# Designing a minibinder against the pyocin activator PrtN

The target was the pyocin activator protein PrtN from Pseudoalteromonas.

Target sequence: MTTLNLSIPAPILTFEAYAQLTGEKTRDIINAVAVGKLPVYIPPHPPTQNTARVKKYINVLAIYIAAAESANIELNIA

Starting binder: SESEFYVEVLELSDELIEEIKKHLSDEAVKEMLRRLEEAKRRGDLERIVEIFSEYFPEDIVEKLRKSSDDALSLIVVIVIEELRERVEKLS

This is the structural model for those sequences.
């Protein structure tokens, strides 16, 4: 078993910030979210609020965890 | 639905981009970019819609006026990215 210690700047990012981080266009990030290719974080909101109107973020932590699992790597997040 | 929201954002953004490609000169693109970047920096969504109304047909502008703040925020980012790309190719 391989353990990787990783320090990440943020567990979530706005779509624009994530696009800048990856070097992709924000339009392409939005499209990936729309078709379900990227995990999103939905902040706490009233249970009666339509989630389509809640601002969403890229769940960067989920991306790291999924990548580590596929590589059979145990992550330590500092 | 959530996917419908983002699809609508992308579709309206594509309408704007198509209008830019068909009708705006390089000088108009440079001017719109400078104006939109300033308004975006200030978070001034009313100003952003006002700027869009100067360049786009009223039927598109009405769709923008009916858009939520979250939708407008994404649309302006998409449009700015397209304008920057075109300006970059001029230099």
């Amino acid at each position: 078993m391989t353990t990787l210690n990783l320090s990440i700047p943020a567990p979530i990012l706005t779509f624009e910030a994530y696009a800048q981080l990856t070097g992709e266009k924000t339009r392409d990030i939005i499209n990936a979210v729309a078709v379900g290719k990227l995990p999103v974080y939905i902040p706490p909101h009233p249970p009666t609020q339509n989630t389509a109107r809640v601002k969403k973020y890229i769940n960067v932590l989920a991306i790291y965890i999924a990548a580590a699992e596929s590589a059979n790597i145990e992550l330590n997040i500092a | 639905s959530e996917s419908e929201f983002y699809v609508e954002v992308l579709e309206l953004s594509d309408e704007l981009i198509e209008e830019i490609k068909k009708h705006l000169s390089d000088e108009a693109v440079k001017e719109m970019l400078r104006r939109l970047e300033e308004a975006k920096r200030r978070g001034d969504l009313e100003r952003i819609v006002e700027i869009f109304s100067e360049y786009f047909p009223e039927d598109i502008v009405e769709k923008l006026r009916k858009s939520s703040d979250d939708a407008l925020s994404l649309i302006v980012v998409i449009v700015i990215e397209e304008l920057r790309e075109r300006v970059e190719k001029l230099s």

Every structure and binding outcome described here was predicted by computer, and none was measured.

## Helix 5 and its neighbours

Round 1 tried L74Y, where the binder's leucine lay against target I30. The design was predicted to bind worse. The tyrosine kept I30 and also reached target F15, so lost contact was not the explanation; perhaps the larger, more polar ring suited this hydrophobic spot poorly.

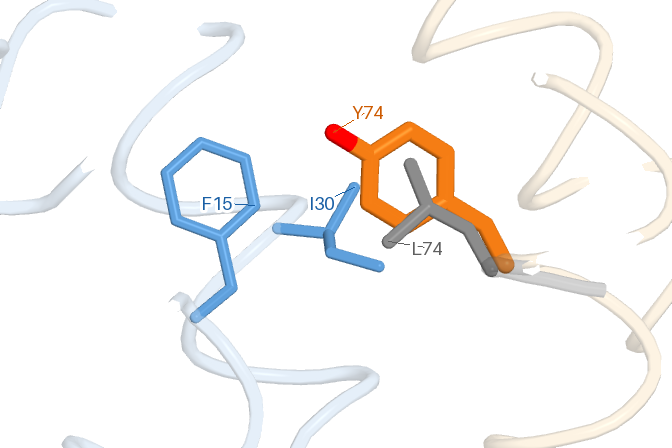
L74Y beside target F15 and I30, with the old side chain gray, the new one orange and target residues blue. Here and below, any dashes link polar atoms that lie close in one sampled model; the description keeps to bonds found in a majority of the models.

Round 2 paired S3G with E81D. S3 grazed target A34, while E81 rested on target K25 and T26 and hydrogen-bonded to T26, including its backbone. The result was a predicted loss. G3 made no lasting contact and D81 only brushed T26, suggesting that aspartate was too short, although the glycine may also have cost something.

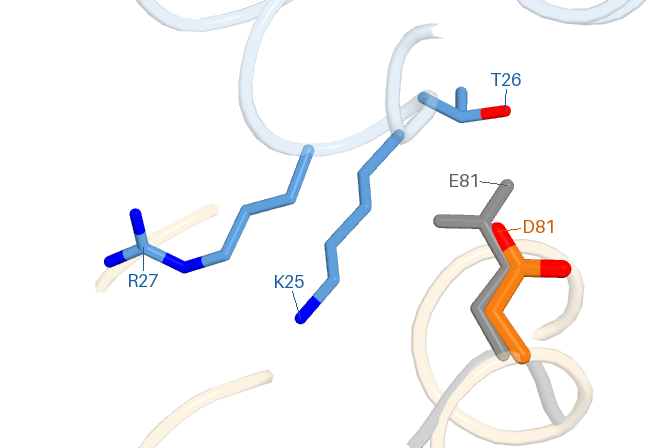
E81D with target K25, T26 and R27.

Round 3 combined D70R, at a residue skimming target R53, V54 and K55, with E85Y, at one salt-bridged to target K25. Predicted binding hardly moved, and neither edit was kept. R70 hydrogen-bonded to the target's A52 backbone but brought its positive charge against K56, while Y85 let go of K25. Gains and losses may have cancelled.

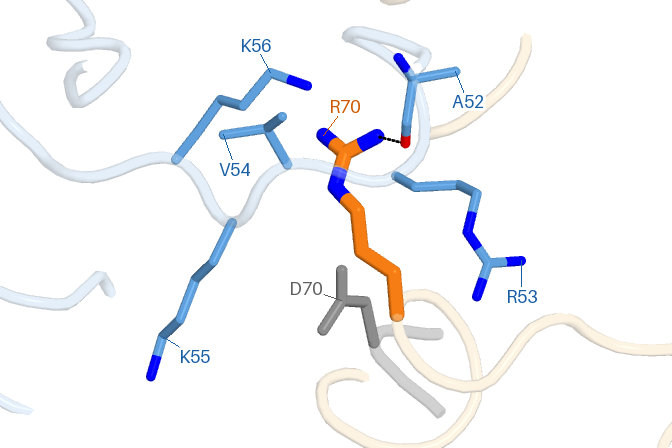
D70R with the target loop from A52 to K56.

In round 4, I78V trimmed a side chain touching target R27 and I30, and E85D shortened the acid paired with K25. This ranked higher and became the best design so far. V78 kept only R27, D85 retained the salt bridge, and binder L74 now reached target F15. The smaller residues may have let helix 5 settle more closely, but neither was tested alone.

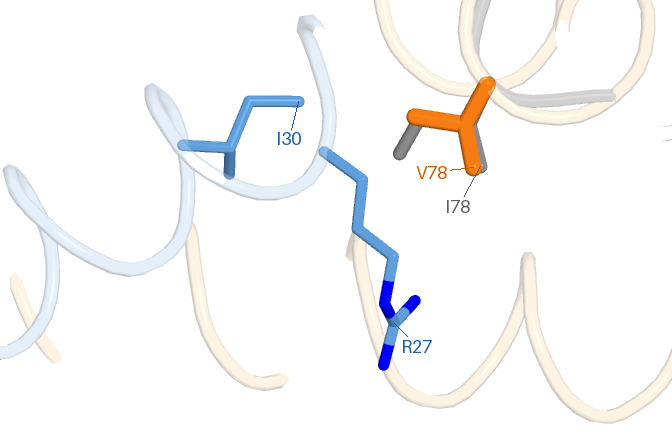
I78V with target R27 and I30.

Round 5 made D14Y and D70M. D14, on helix 1, had a salt bridge to target R27, and D70 by now lay along target K55, hydrogen-bonded to its backbone. The predicted loss was large. Y14 and M70 still touched the same partners, but without those polar bonds. Removing two acids from a basic surface was a plausible cause.

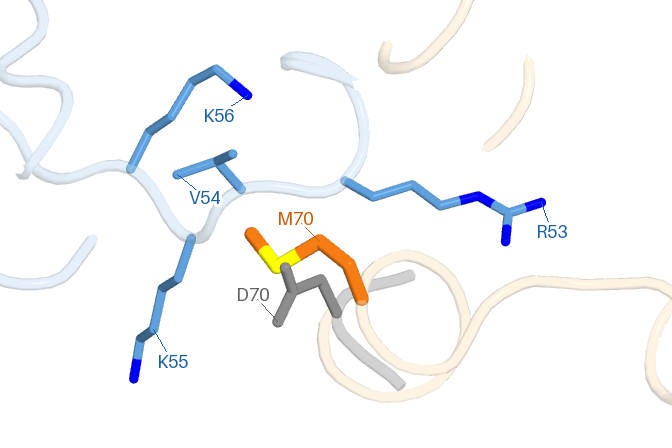
D70M with target R53, V54, K55 and K56.

Round 6 introduced S68D, in a binder loop with no regular target contact, and E81N, at the glutamate holding target K25 and T26. The design was expected to be a much weaker binder. D68 gained a salt bridge to target R53, and N81 kept the hydrogen bonds to T26 but not the close packing. Glutamate's length and charge may have mattered, though D68 could share the blame.

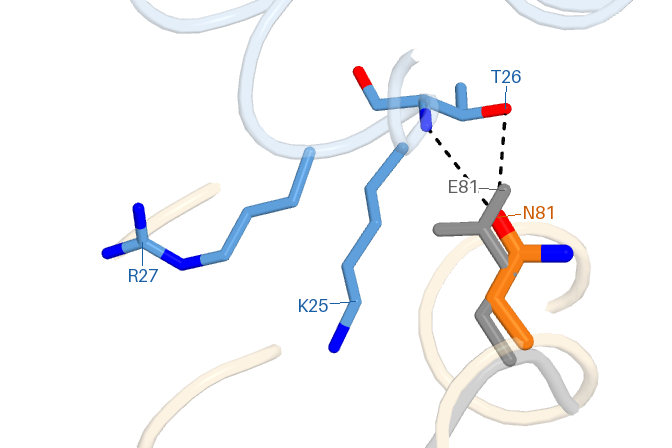
E81N with target K25, T26 and R27.

## Around target E16 and T26

Round 7 brought F5Y, where the ring glanced off target A52 and R53, and V77I, where the valine sat against target E16 and T26. A predicted gain followed, and both edits were carried forward. Y5 settled onto A52 and R53, and I77 kept the valine's partners, although binder D70 lost its hydrogen bond to K55. Either slightly larger side chain may have improved the fit.

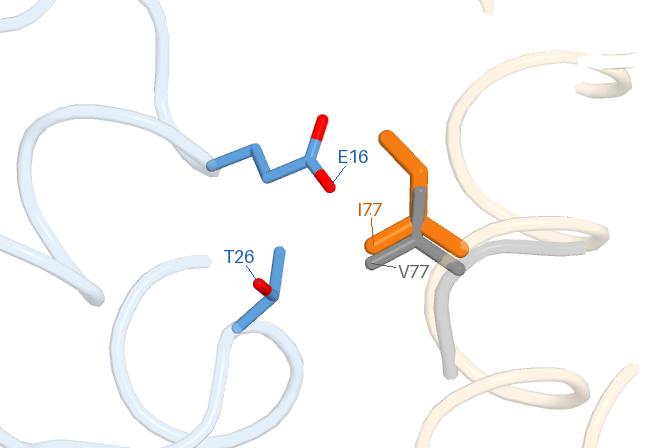
V77I with target E16 and T26.

In round 8, K40F replaced the helix 2 lysine that formed a salt bridge with target E16. It ranked lower than the best design so far. The phenylalanine found no stable partner, so this lone edit suggested that the charge pair was useful.

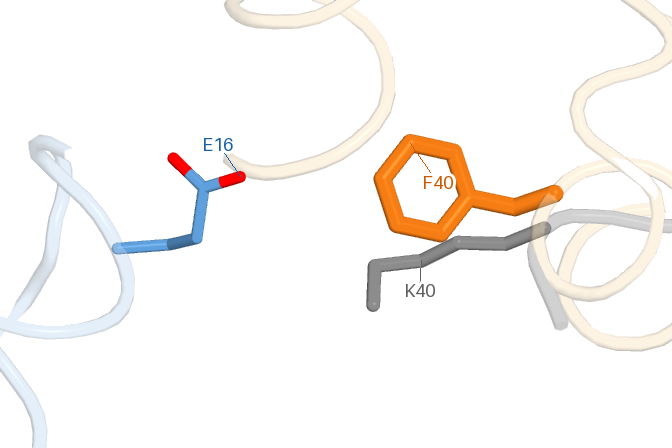
K40F with target E16.

Round 9 tested Y5I and I77S, changing the binder's contacts with target A52 and R53 and with E16 and T26, respectively. The pair was predicted to bind worse. I5 kept only A52, while S77 hydrogen-bonded to E16 but left T26. The new bond apparently did not make up for the reduced packing.

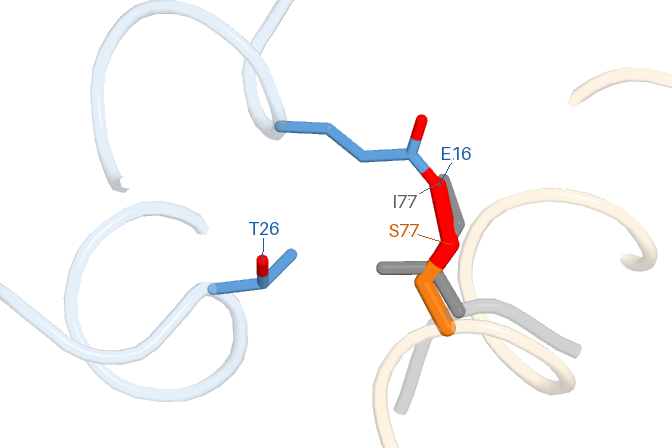
I77S with target E16 and T26.

Round 10 changed only E81, the residue gripping target K25 and T26, with E81R. A weaker binder was predicted. The arginine merely grazed K25, and the T26 hydrogen bonds were gone. A positive side chain probably suited neither the neighbouring lysine nor a backbone site that had accepted a carboxylate.

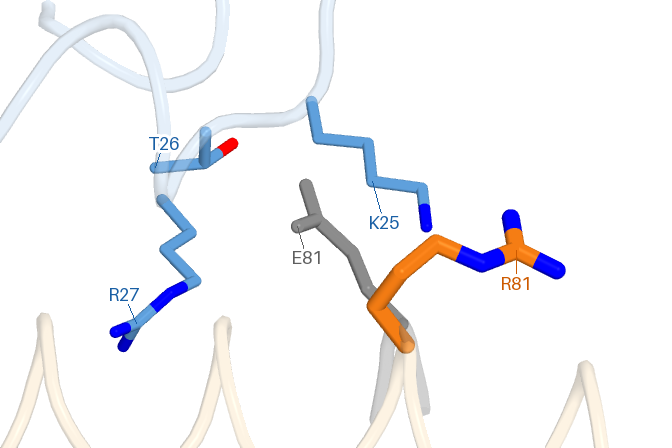
E81R with target K25, T26 and R27.

## Helix 1 and the contacts beside it

Round 11 made V9I, at a helix 1 position with no persistent target contact. The design was predicted to bind better and became the best design so far. I9 did not engage the target either, but binder E8 gained a salt bridge to target R53, while Y5 slipped off A52. The effect was presumably indirect, perhaps a small shift of the helix.

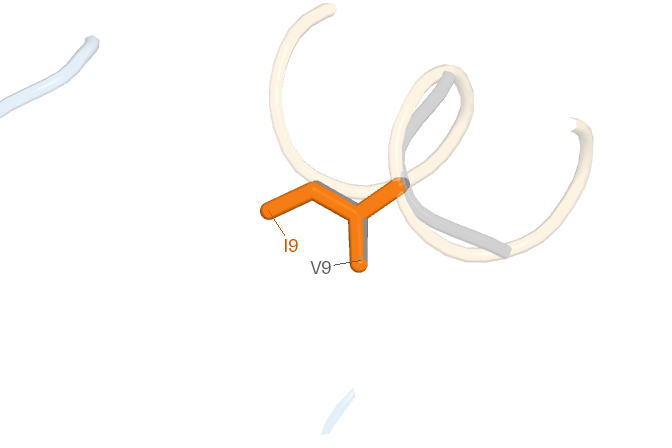
V9I, with no target residue near enough to be drawn.

Round 12 combined L10F and D14W. L10 nestled among target R27, I30 and N31, and D14 paired with R27. The design ranked far lower. F10 kept only N31 and W14 had no regular partner; binder E8 also lost R53, and L74 lost I30. The two bulky rings may have pushed the surfaces out of register.

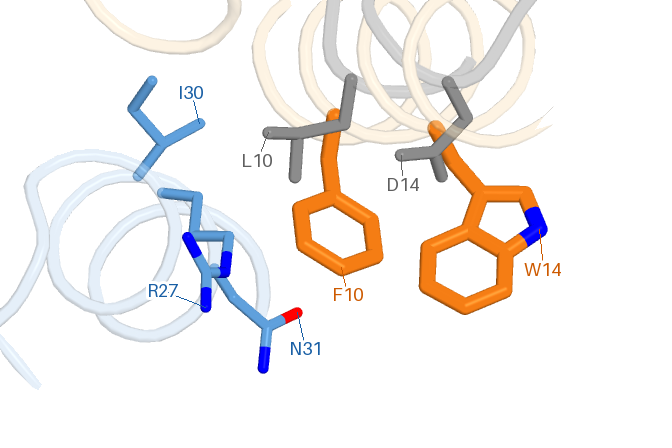
L10F and D14W with target R27, I30 and N31.

Round 13 joined Y5D, at the ring lying on target R53, with L74Y, at the leucine now touching target F15 and I30. This gave a large predicted loss. Y74 kept both partners and added a hydrogen bond to the target's K56 backbone, but D5 came away and the E8 salt bridge disappeared. Since L74Y alone had been unfavourable earlier, both edits may have contributed.

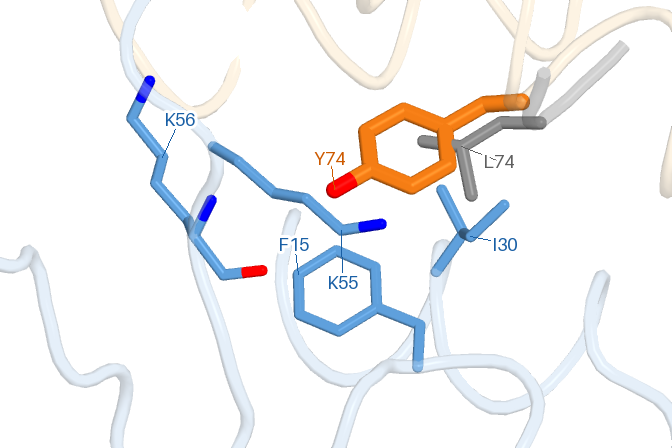
L74Y with target F15, I30, K55 and K56.

Round 14 altered the binder's N-terminus with S1V and S3D. S1 just reached target A52, and S3 hydrogen-bonded to the backbone of target A34. The ranking was essentially unchanged, so the serines stayed. V1 brushed A34, and D3 lay against it with a backbone-to-backbone hydrogen bond, an interaction that probably depended little on the side chain.

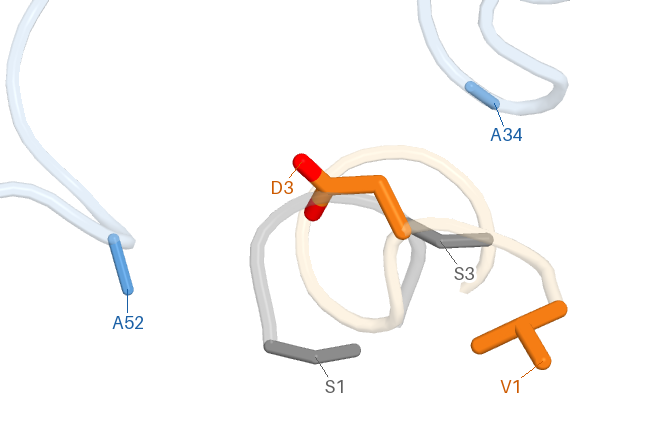
S3D and S1V with target A34 and A52.

Round 15 tried Y5R alone, again replacing the tyrosine on target R53. It was expected to be a weaker binder. R5 touched target A52 and hydrogen-bonded to its backbone, but sat near the positive K56, and binder E8 lost R53. Charge repulsion may have contributed, though losing the ring's contact with R53 was the feature shared with I5 and D5.

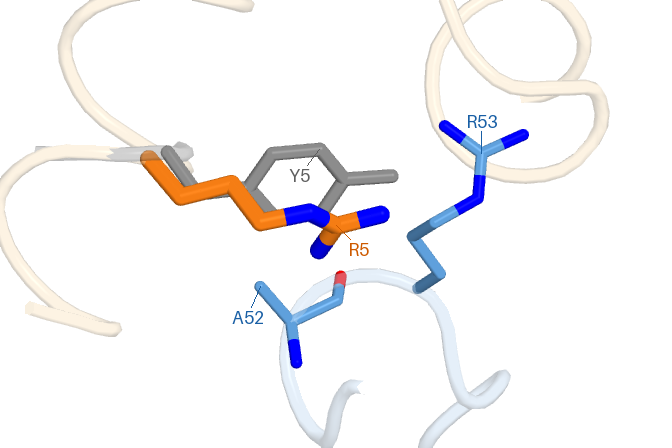
Y5R with target A52 and R53.

Round 16 made E8R, at the acid paired with target R53, and I77R, at the isoleucine against target E16 and T26. Predicted binding fell sharply. R8 lost touch with the target, and R77 kept both neighbours without forming a salt bridge to E16. Reversing the charge facing R53 was a likely cost, but the two edits were not separated.

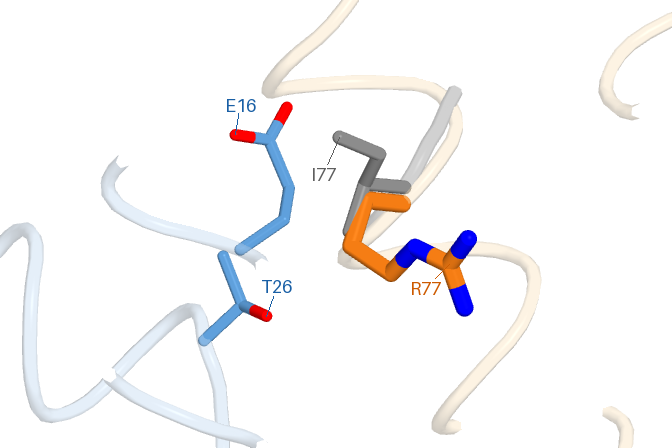
I77R with target E16 and T26.

In round 17, L10Q put a polar side chain in place of the leucine among target R27, I30 and N31. The design was predicted to bind far worse. Q10 only skimmed I30 and N31, and binder E8 lost its salt bridge, although binder I17 and S68 picked up contacts with R27 and R53. Together with F10, this suggested a need for both leucine's hydrophobicity and its shape.

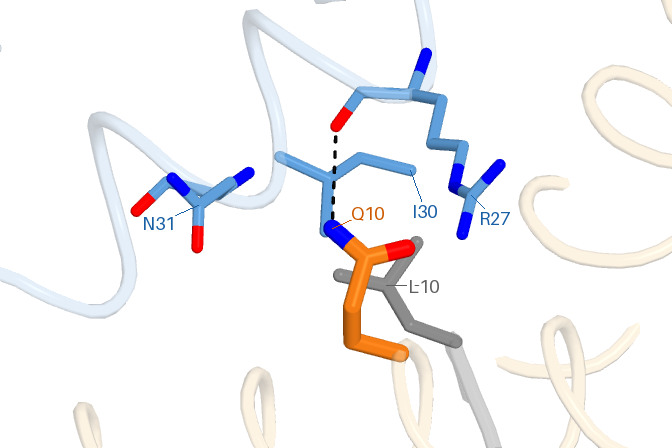
L10Q with target R27, I30 and N31.

## The interface as a whole

The best design overall came from round 11 and carried F5Y, V9I, V77I, I78V and E85D. It ranked far higher than the starting binder, and its interface was predicted with confidence.

Final binder: SESEYYVEILELSDELIEEIKKHLSDEAVKEMLRRLEEAKRRGDLERIVEIFSEYFPEDIVEKLRKSSDDALSLIVIVVIEELRDRVEKLS

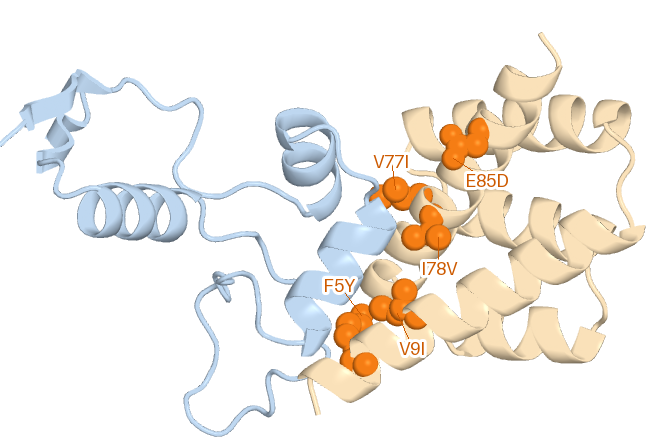
The final complex, with the target pale blue, the binder pale orange and the side chains that differ from the start as orange spheres.

The predictions favoured a hydrophobic centre, with binder Y6, L10 and L74 converging on target I30, and Y6 and L74 also covering F15. Y6 was never varied, but leucine was preferred at both 10 and 74. Nearby, the favoured designs had modest aliphatic side chains, I77 against target E16 and T26 and V78 against R27, plus tyrosine at 5 against R53 and isoleucine at 9 as an indirect support.

Around that centre, the predictions favoured complementary charge. Binder E81 held target K25 and T26, and binder K40 paired with target E16, each supported by a single-edit test. The evidence for the binder's acids E8, D14 and D85, facing R53, R27 and K25, came mostly from paired edits and was weakest for position 85. The changes to avoid, as modelled, were aromatic rings at 10, 40 and 74 and probably 14, a polar residue at 10, arginine at 5 or 81, and trading close packing for an extra hydrogen bond.